# Designing a minibinder against RecX

The target is regulatory protein RecX from Geomicrobium sp. JCM 19039.

Target sequence: MYLQDKGVKDQWIQRALKIYTYDQQLETARTVVNKNDRVDRDSIQMRKKKHTDRLTRQGFTFDVIQEALAQFDWDRSDETVALEKIAEKQLRKLQRKYEGRELEQRFTQQLMQRGFQYQEIQAYLNKQTDMEE

Starting binder: MEESIREAVRRIREILERGDPDAREAIERVLNEYYLDFYFSRDEKAQDLLPVLLAFAMGFYTEEEFREKFEEILRS

Here is the predicted structure of the unmutated complex.
Amino acid sequence: MYLQDKGVKDQWIQRALKIYTYDQQLETARTVVNKNDRVDRDSIQMRKKKHTDRLTRQGFTFDVIQEALAQFDWDRSDETVALEKIAEKQLRKLQRKYEGRELEQRFTQQLMQRGFQYQEIQAYLNKQTDMEE
Amino acid sequence: MEESIREAVRRIREILERGDPDAREAIERVLNEYYLDFYFSRDEKAQDLLPVLLAFAMGFYTEEEFREKFEEILRS
């Protein structure tokens, strides 16, 4: 049973990190990522940012954090699902006030600031145009 | 100005100096990599650059118009 699962006292965690080799620290960081990853409405890039912030606060070094995130199995289909959940609502909202190029730019800005990839956002917009014909 | 923003600016200048027909696509890749760095930056130049970068990627500027805007913001 992993100590971090049960809210182990800070002093126990701090002692463990001081003793651990790089590989042991990495395995602990990977466990934290696995337990705390939420697909929800976040892009993969935003989920990586949230994990980085959390692991930094817990005392992991940059090198350990970067390797833990590189080893995590990011499912790109999660990105598409998250994008579609947000995009439909945001596009409807913006269509009340904007049209044409301005609508597309504001929509793209909104999704880019959530960490979604430019090409995936443009693909969504293109599908909307094609379906309206 | 944050180091990530300076690196992004350096890459953008290289793209523009090459004069390749794929400059717009190259800026798209910069946006994918650095958009959140620009968005969360408190540097006024970074904040001013972000909408210009996006507008260029989306085809609202010619490369010449983009170059002029880009350098104007950096000189301010």

All structures and binding outcomes here are computed predictions, not laboratory measurements.

## Round 1: Glu33Arg, Tyr35Arg, Leu54Ala

Let's talk about swapping Glu33Arg, Tyr35Arg and Leu54Ala into the starting design, our template. Predicted binding suffers badly, and no reliable pose emerges. In the template, Tyr35 rests on the target's Met112 and Gln113, and Leu54 on its Thr108, Gln109 and Tyr118. Adding charge and shortening the leucine could both be costly.

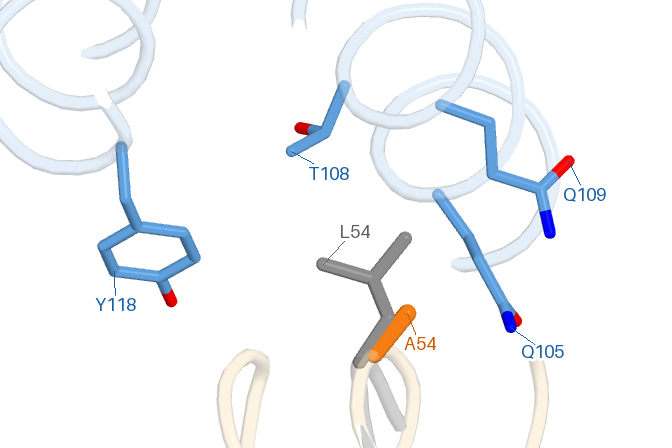
Leu54Ala, overlaid on the template's pose near Gln105, Thr108, Gln109 and Tyr118, with the old side chain gray, the new orange and target residues blue. Throughout, dashed lines are the polar contacts of just the one model drawn; some don't hold up in repeat predictions, and the text doesn't count them.

## Round 2: Glu28Ser, Leu54Val

With Glu28Ser and Leu54Val, predicted affinity is far lower than the template's. Glu28 lies against the target's Tyr118 and hydrogen-bonds to its Gln119. Both replacements are shorter and may leave Tyr118 less covered, but the variant's placement is uncertain.

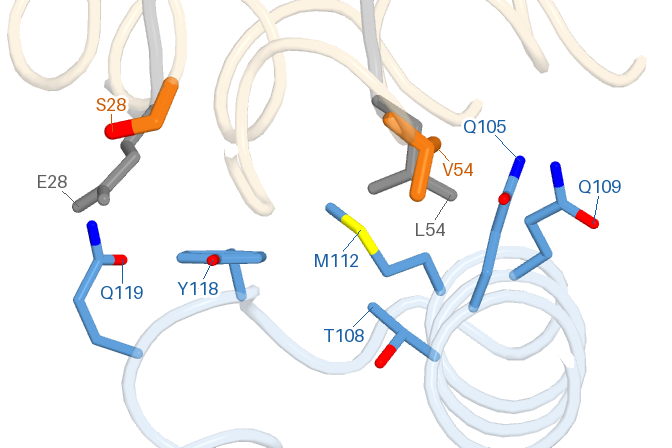
Leu54Val and Glu28Ser near the target's Thr108, Gln109, Tyr118 and Gln119.

## Round 3: Asn32Asp, Tyr35Phe

When you put in Asn32Asp and Tyr35Phe, modelled affinity falls sharply. Asn32 hydrogen-bonds to the target's Gln117, Gln119 and Tyr118 backbone. Aspartate cannot donate hydrogen bonds as the amide does, which may explain the lack of a dependable pose, though position 35 also loses its hydroxyl.

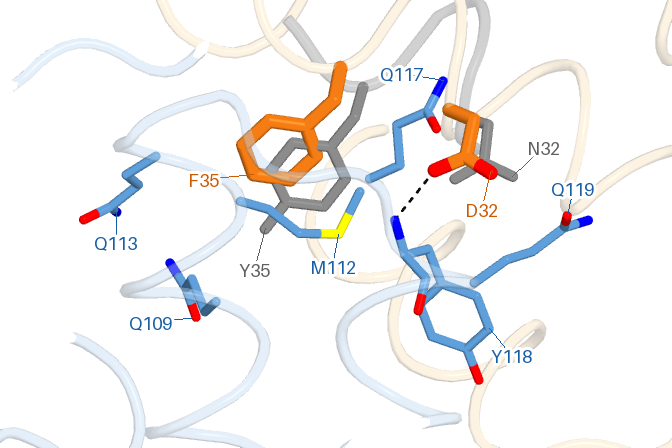
Asn32Asp and Tyr35Phe near the target's Met112, Gln113, Gln117 and Gln119.

## Round 4: Met58Gln

The binder is altered by Met58Gln, and its predicted grip loosens greatly. Met58, on helix 3, nestles among the target's Glu104, Gln105, Thr108 and Tyr118. Glutamine is similar in length but polar, and yields no convincing complex, suggesting that this site wants a hydrophobic chain.

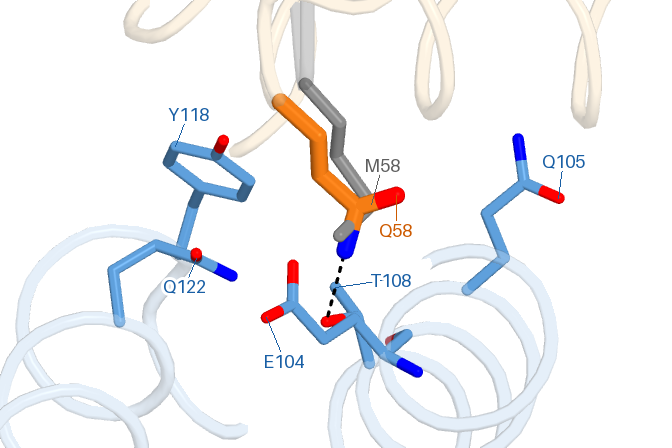
Met58Gln near the target's Glu104, Gln105, Thr108 and Tyr118.

## Round 5: Leu31Gln, Phe40Met, Pro51Ala

For binding, Leu31Gln, Phe40Met and Pro51Ala presumably make the binder far inferior to the template. Phe40 leans on the target's Lys49, while Leu31 only grazes its Met112, and Pro51 its Gln105 and Gln109. With no trustworthy new pose, these contacts cannot identify a culprit.

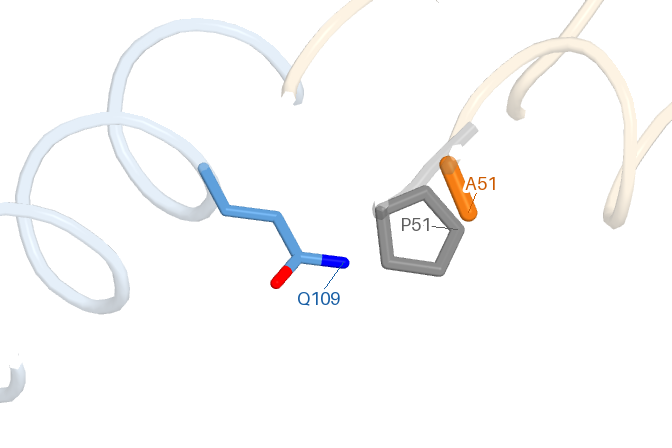
Pro51Ala near the target's Gln109.

## Round 6: Glu25Asp, Asn32Asp, Tyr35Phe

Consider Glu25Asp added to Asn32Asp and Tyr35Phe. The trio is predicted to hurt binding severely. Glu25 has no stable target contact, and shortening it does not rescue round 3's pair: the binder again finds no clear position.

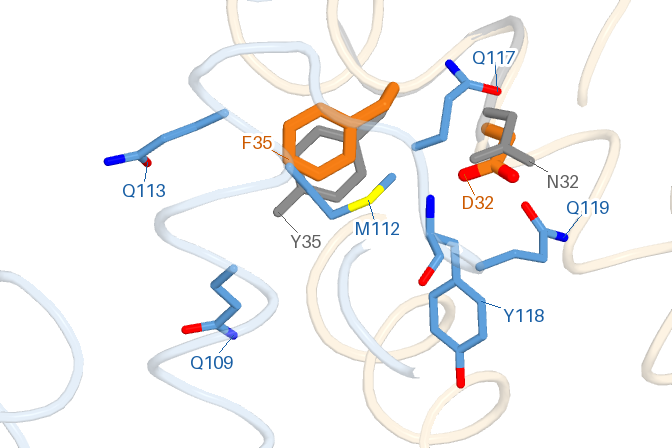
Asn32Asp and Tyr35Phe, overlaid on the template's pose near the target's Met112, Gln113, Gln117 and Gln119.

## Round 7: Leu36Phe, Met58Ala, Phe60Trp

The Leu36Phe, Met58Ala and Phe60Trp variant has much lower computed affinity than the template. Leu36 fits against the target's Gln45, Met46, Gln113 and Gly115, and the loop residue Phe60 against its Arg101 and Gln105. The pose is unresolved, but larger rings may crowd these sites while alanine leaves a gap at 58.

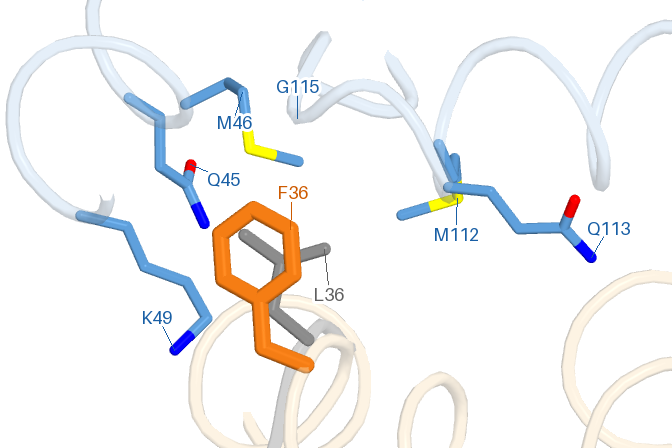
Leu36Phe near the target's Gln45, Met46, Gln113 and Gly115.

## Round 8: Leu36Glu, Tyr39His, Met58Trp

Put in Leu36Glu, Tyr39His and Met58Trp, and expected affinity plunges. Tyr39 touches and hydrogen-bonds to the target's Gln113. Changing it, charging position 36 or enlarging position 58 could each contribute, and no credible pose distinguishes them.

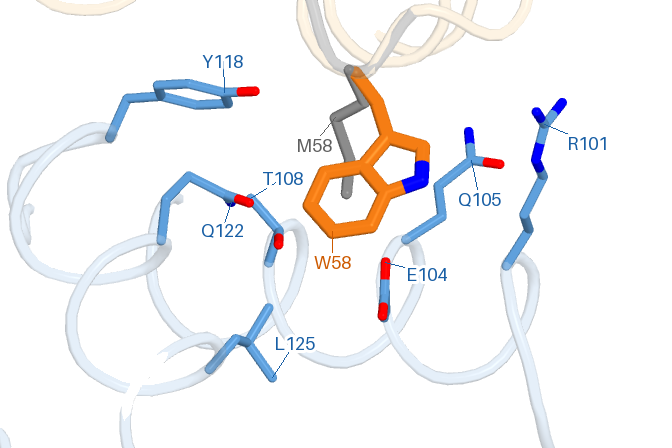
Met58Trp, overlaid on the template's pose near the target's Glu104, Gln105, Thr108 and Tyr118.

## Round 9: Glu28Lys

Altered by Glu28Lys alone, the binder has a far looser predicted grip. Glutamate's contacts with the target's Tyr118 and Gln119 give way to an ill-defined complex. A long, positively charged side chain seems unwelcome here.

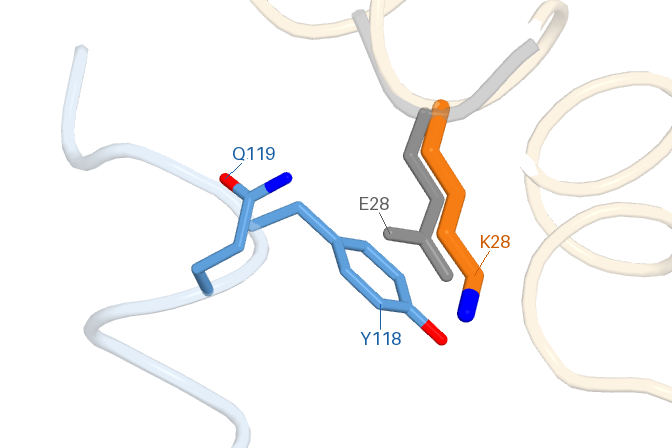
Glu28Lys near the target's Tyr118 and Gln119.

## Round 10: Glu33Lys

Glu33Lys presumably makes the binder inferior to the template at binding. Both side chains merely brush the target's Gln45, so contacts do not explain the loss. The charge reversal may matter, since the target presents Lys49 and Arg114 at this interface.

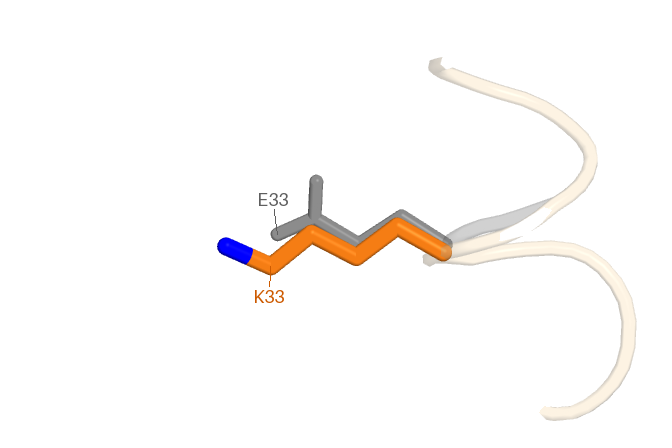
Glu33Lys, with no target residue close enough to draw.

## Round 11: Asn32Met, Phe40Tyr, Met58Tyr

Next come Asn32Met, Phe40Tyr and Met58Tyr. They greatly harm predicted binding, leaving the pose in doubt. Methionine cannot reproduce Asn32's side-chain hydrogen bonds, and a rigid tyrosine may fit poorly where Met58 bends. Phe40Tyr's share is unknown.

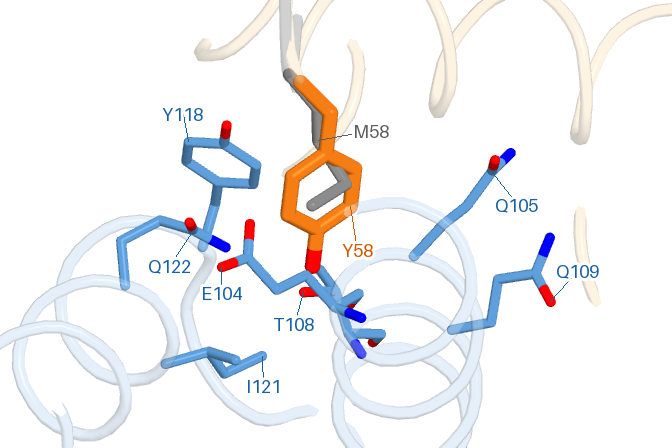
Met58Tyr, overlaid on the template's pose near the target's Glu104, Gln105, Thr108 and Tyr118.

## Round 12: Glu28Arg, Leu36Tyr, Leu54Phe

With Glu28Arg, Leu36Tyr and Leu54Phe, modelled affinity is far below the template's. No placement is reliable. Arginine repeats round 9's charge reversal, and both rings may be too bulky for sites that held leucine.

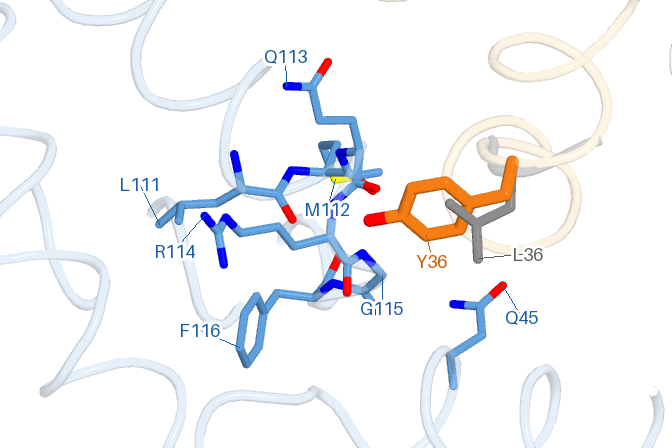
Leu36Tyr, overlaid on the template's pose near the target's Gln45, Gln113 and Gly115.

## Round 13: Phe60Tyr

When you put in Phe60Tyr, predicted affinity rises. The ring keeps its contacts with the target's Arg101 and Gln105, and the residue now hydrogen-bonds to the Arg101 backbone. The added hydroxyl plausibly suits this polar spot. This variant becomes the template.

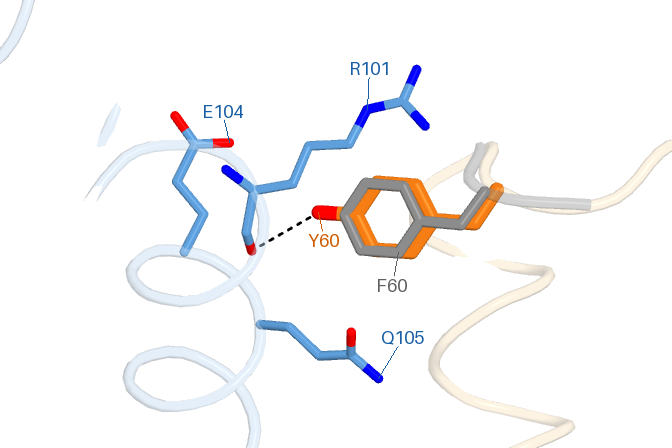
Phe60Tyr near the target's Arg101, Glu104 and Gln105.

## Round 14: Asn32Asp, Tyr35Met

The template is altered by Asn32Asp and Tyr35Met, and its computed grip slackens greatly. Met35 keeps tyrosine's contacts with the target's Met112 and Gln113. Asp32 retains the hydrogen bond to the target's Tyr118 backbone but loses those to Gln45, Gln117 and Gln119. Aspartate is therefore the likelier cause, although contacts also shift along helix 3.

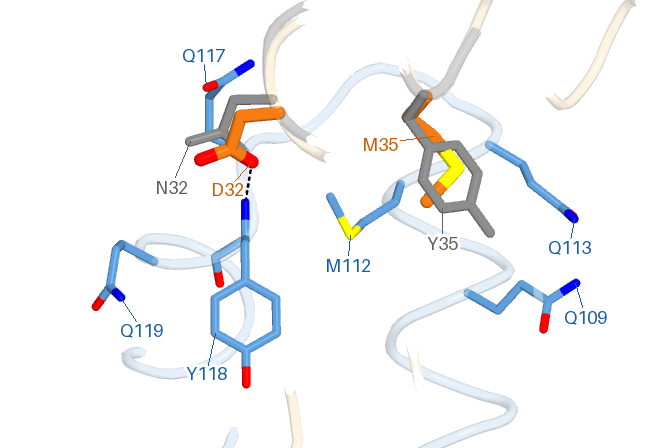
Asn32Asp and Tyr35Met near the target's Met112, Gln113, Gln117 and Gln119.

## Round 15: Glu28Ala, Leu36Met, Tyr39Ser

For binding, Glu28Ala, Leu36Met and Tyr39Ser presumably make the binder superior to the template. Ala28 still touches the target's Tyr118, and the binder's Glu25 takes over the hydrogen bond to Gln119, so Glu28 is evidently replaceable. Met36 keeps the target's Gln45, Met46 and Gly115 while trading Gln113 for Lys49. Ser39 hydrogen-bonds to that Gln113, which Tyr39 only touched in the current template. No single swap can be credited, and all three carry forward.

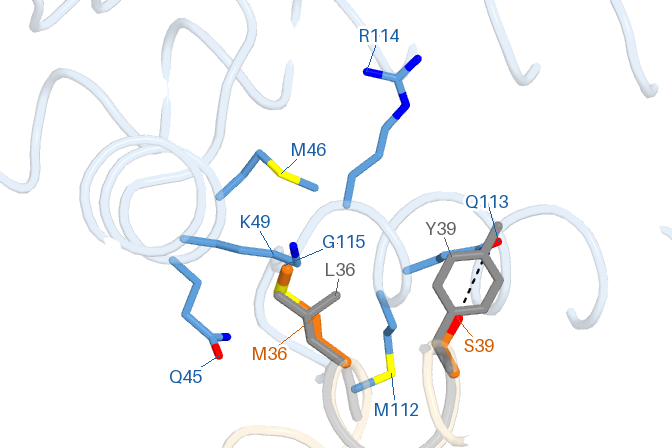
Leu36Met and Tyr39Ser near the target's Gln45, Met46, Lys49 and Gln113.

## Round 16: Met36His, Phe40Asp

Let's turn to Met36His and Phe40Asp. They hurt predicted binding. His36 hydrogen-bonds to the target's Gln113 backbone but abandons Gln45, Met46, Lys49 and Gly115. Asp40 leaves the target's Lys49 despite their opposite charges. Nonpolar packing seems worth more here than the hydrogen bonds gained.

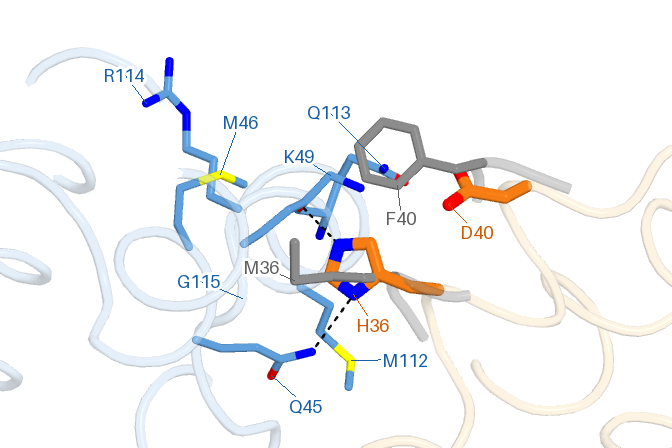
Met36His and Phe40Asp near the target's Met46, Lys49 and Gln113.

## Round 17: Tyr35Met, Leu50Ala

The Tyr35Met and Leu50Ala variant has higher predicted affinity than the template. Met35 covers the target's Gln109, Met112 and Gln113, as tyrosine did. Ala50 skims Gln109, where leucine had no lasting contact, and the binder's Leu54 gains the target's Gln105. Yet Glu25 and Tyr60 lose their hydrogen bonds, so contacts explain the gain only partly. Both swaps join the template, and Met35's presence here strengthens the case against Asp32 in round 14.

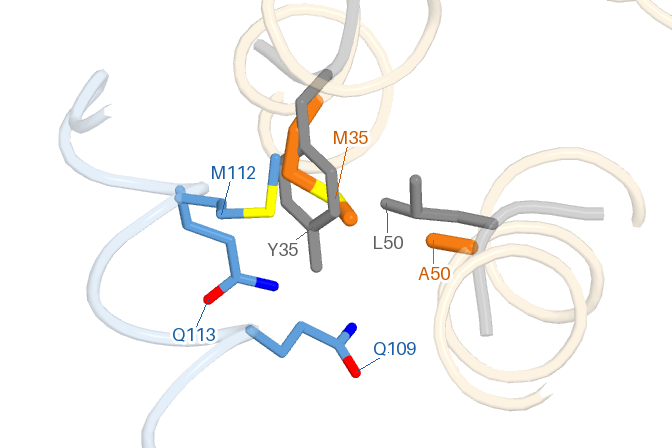
Tyr35Met and Leu50Ala near the target's Gln109, Met112 and Gln113.

## Round 18: Met35Val, Phe40Ile

When you put in Met35Val and Phe40Ile, modelled affinity falls. Val35 keeps the target's Met112 but loses Gln109 and Gln113, and Ile40 loses Lys49. These smaller, branched side chains probably lack the reach, and Glu25's restored hydrogen bond does not compensate.

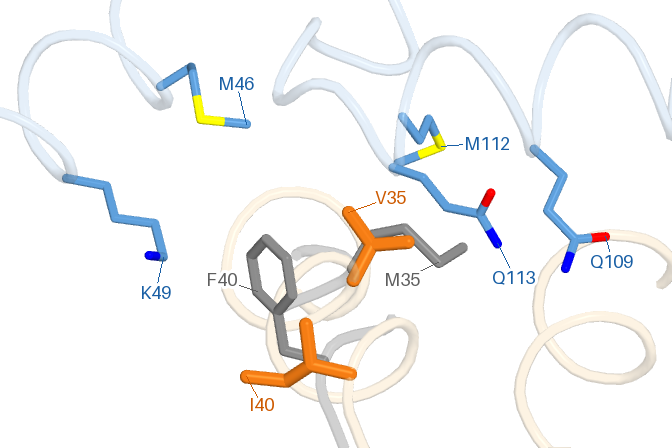
Met35Val and Phe40Ile near the target's Lys49, Gln109, Met112 and Gln113.

## The final design

The best design is round 17's, carrying Glu28Ala, Tyr35Met, Leu36Met, Tyr39Ser, Leu50Ala and Phe60Tyr. It is predicted to bind far better than the start, with a confidently modelled interface.

Final binder: MEESIREAVRRIREILERGDPDAREAIARVLNEYMMDFSFSRDEKAQDLAPVLLAFAMGYYTEEEFREKFEEILRS

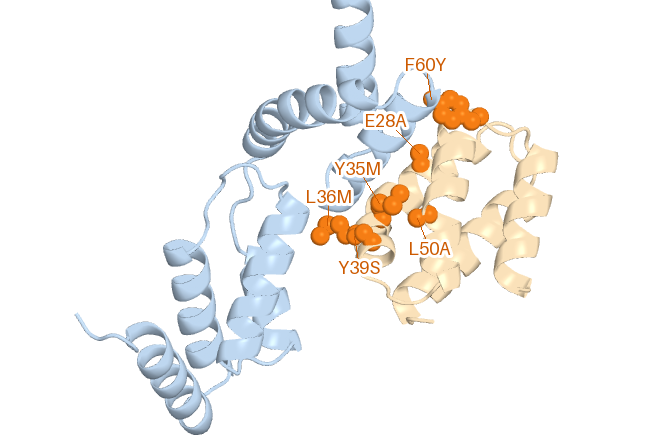
The final complex, with the target pale blue, the binder pale orange and changed side chains as orange spheres.

## What RecX wants from a binder

On helix 2, the predictions favor Asn32, whose amide hydrogen-bonds around the target's Gln117 to Gln119. They favor flexible methionines at 35, over the target's Met112, and at 36, against its Met46, with Phe40 on its Lys49. Small residues are accommodated at 28, 39 and 50, though these were only tried alongside other swaps.

On helix 3, they favor Leu54 and Met58 packed around the target's Thr108 and Tyr118, with Ala57's backbone bonded to that tyrosine. In the following loop, Tyr60 is preferred to phenylalanine beside the target's Arg101.

The clearest predicted liabilities are lysine at 28 or 33 and glutamine at 58, each tested alone. Combined swaps also argue against replacing Asn32, resizing Leu54 or Met58, putting rings or charge at 36, and giving up Phe40.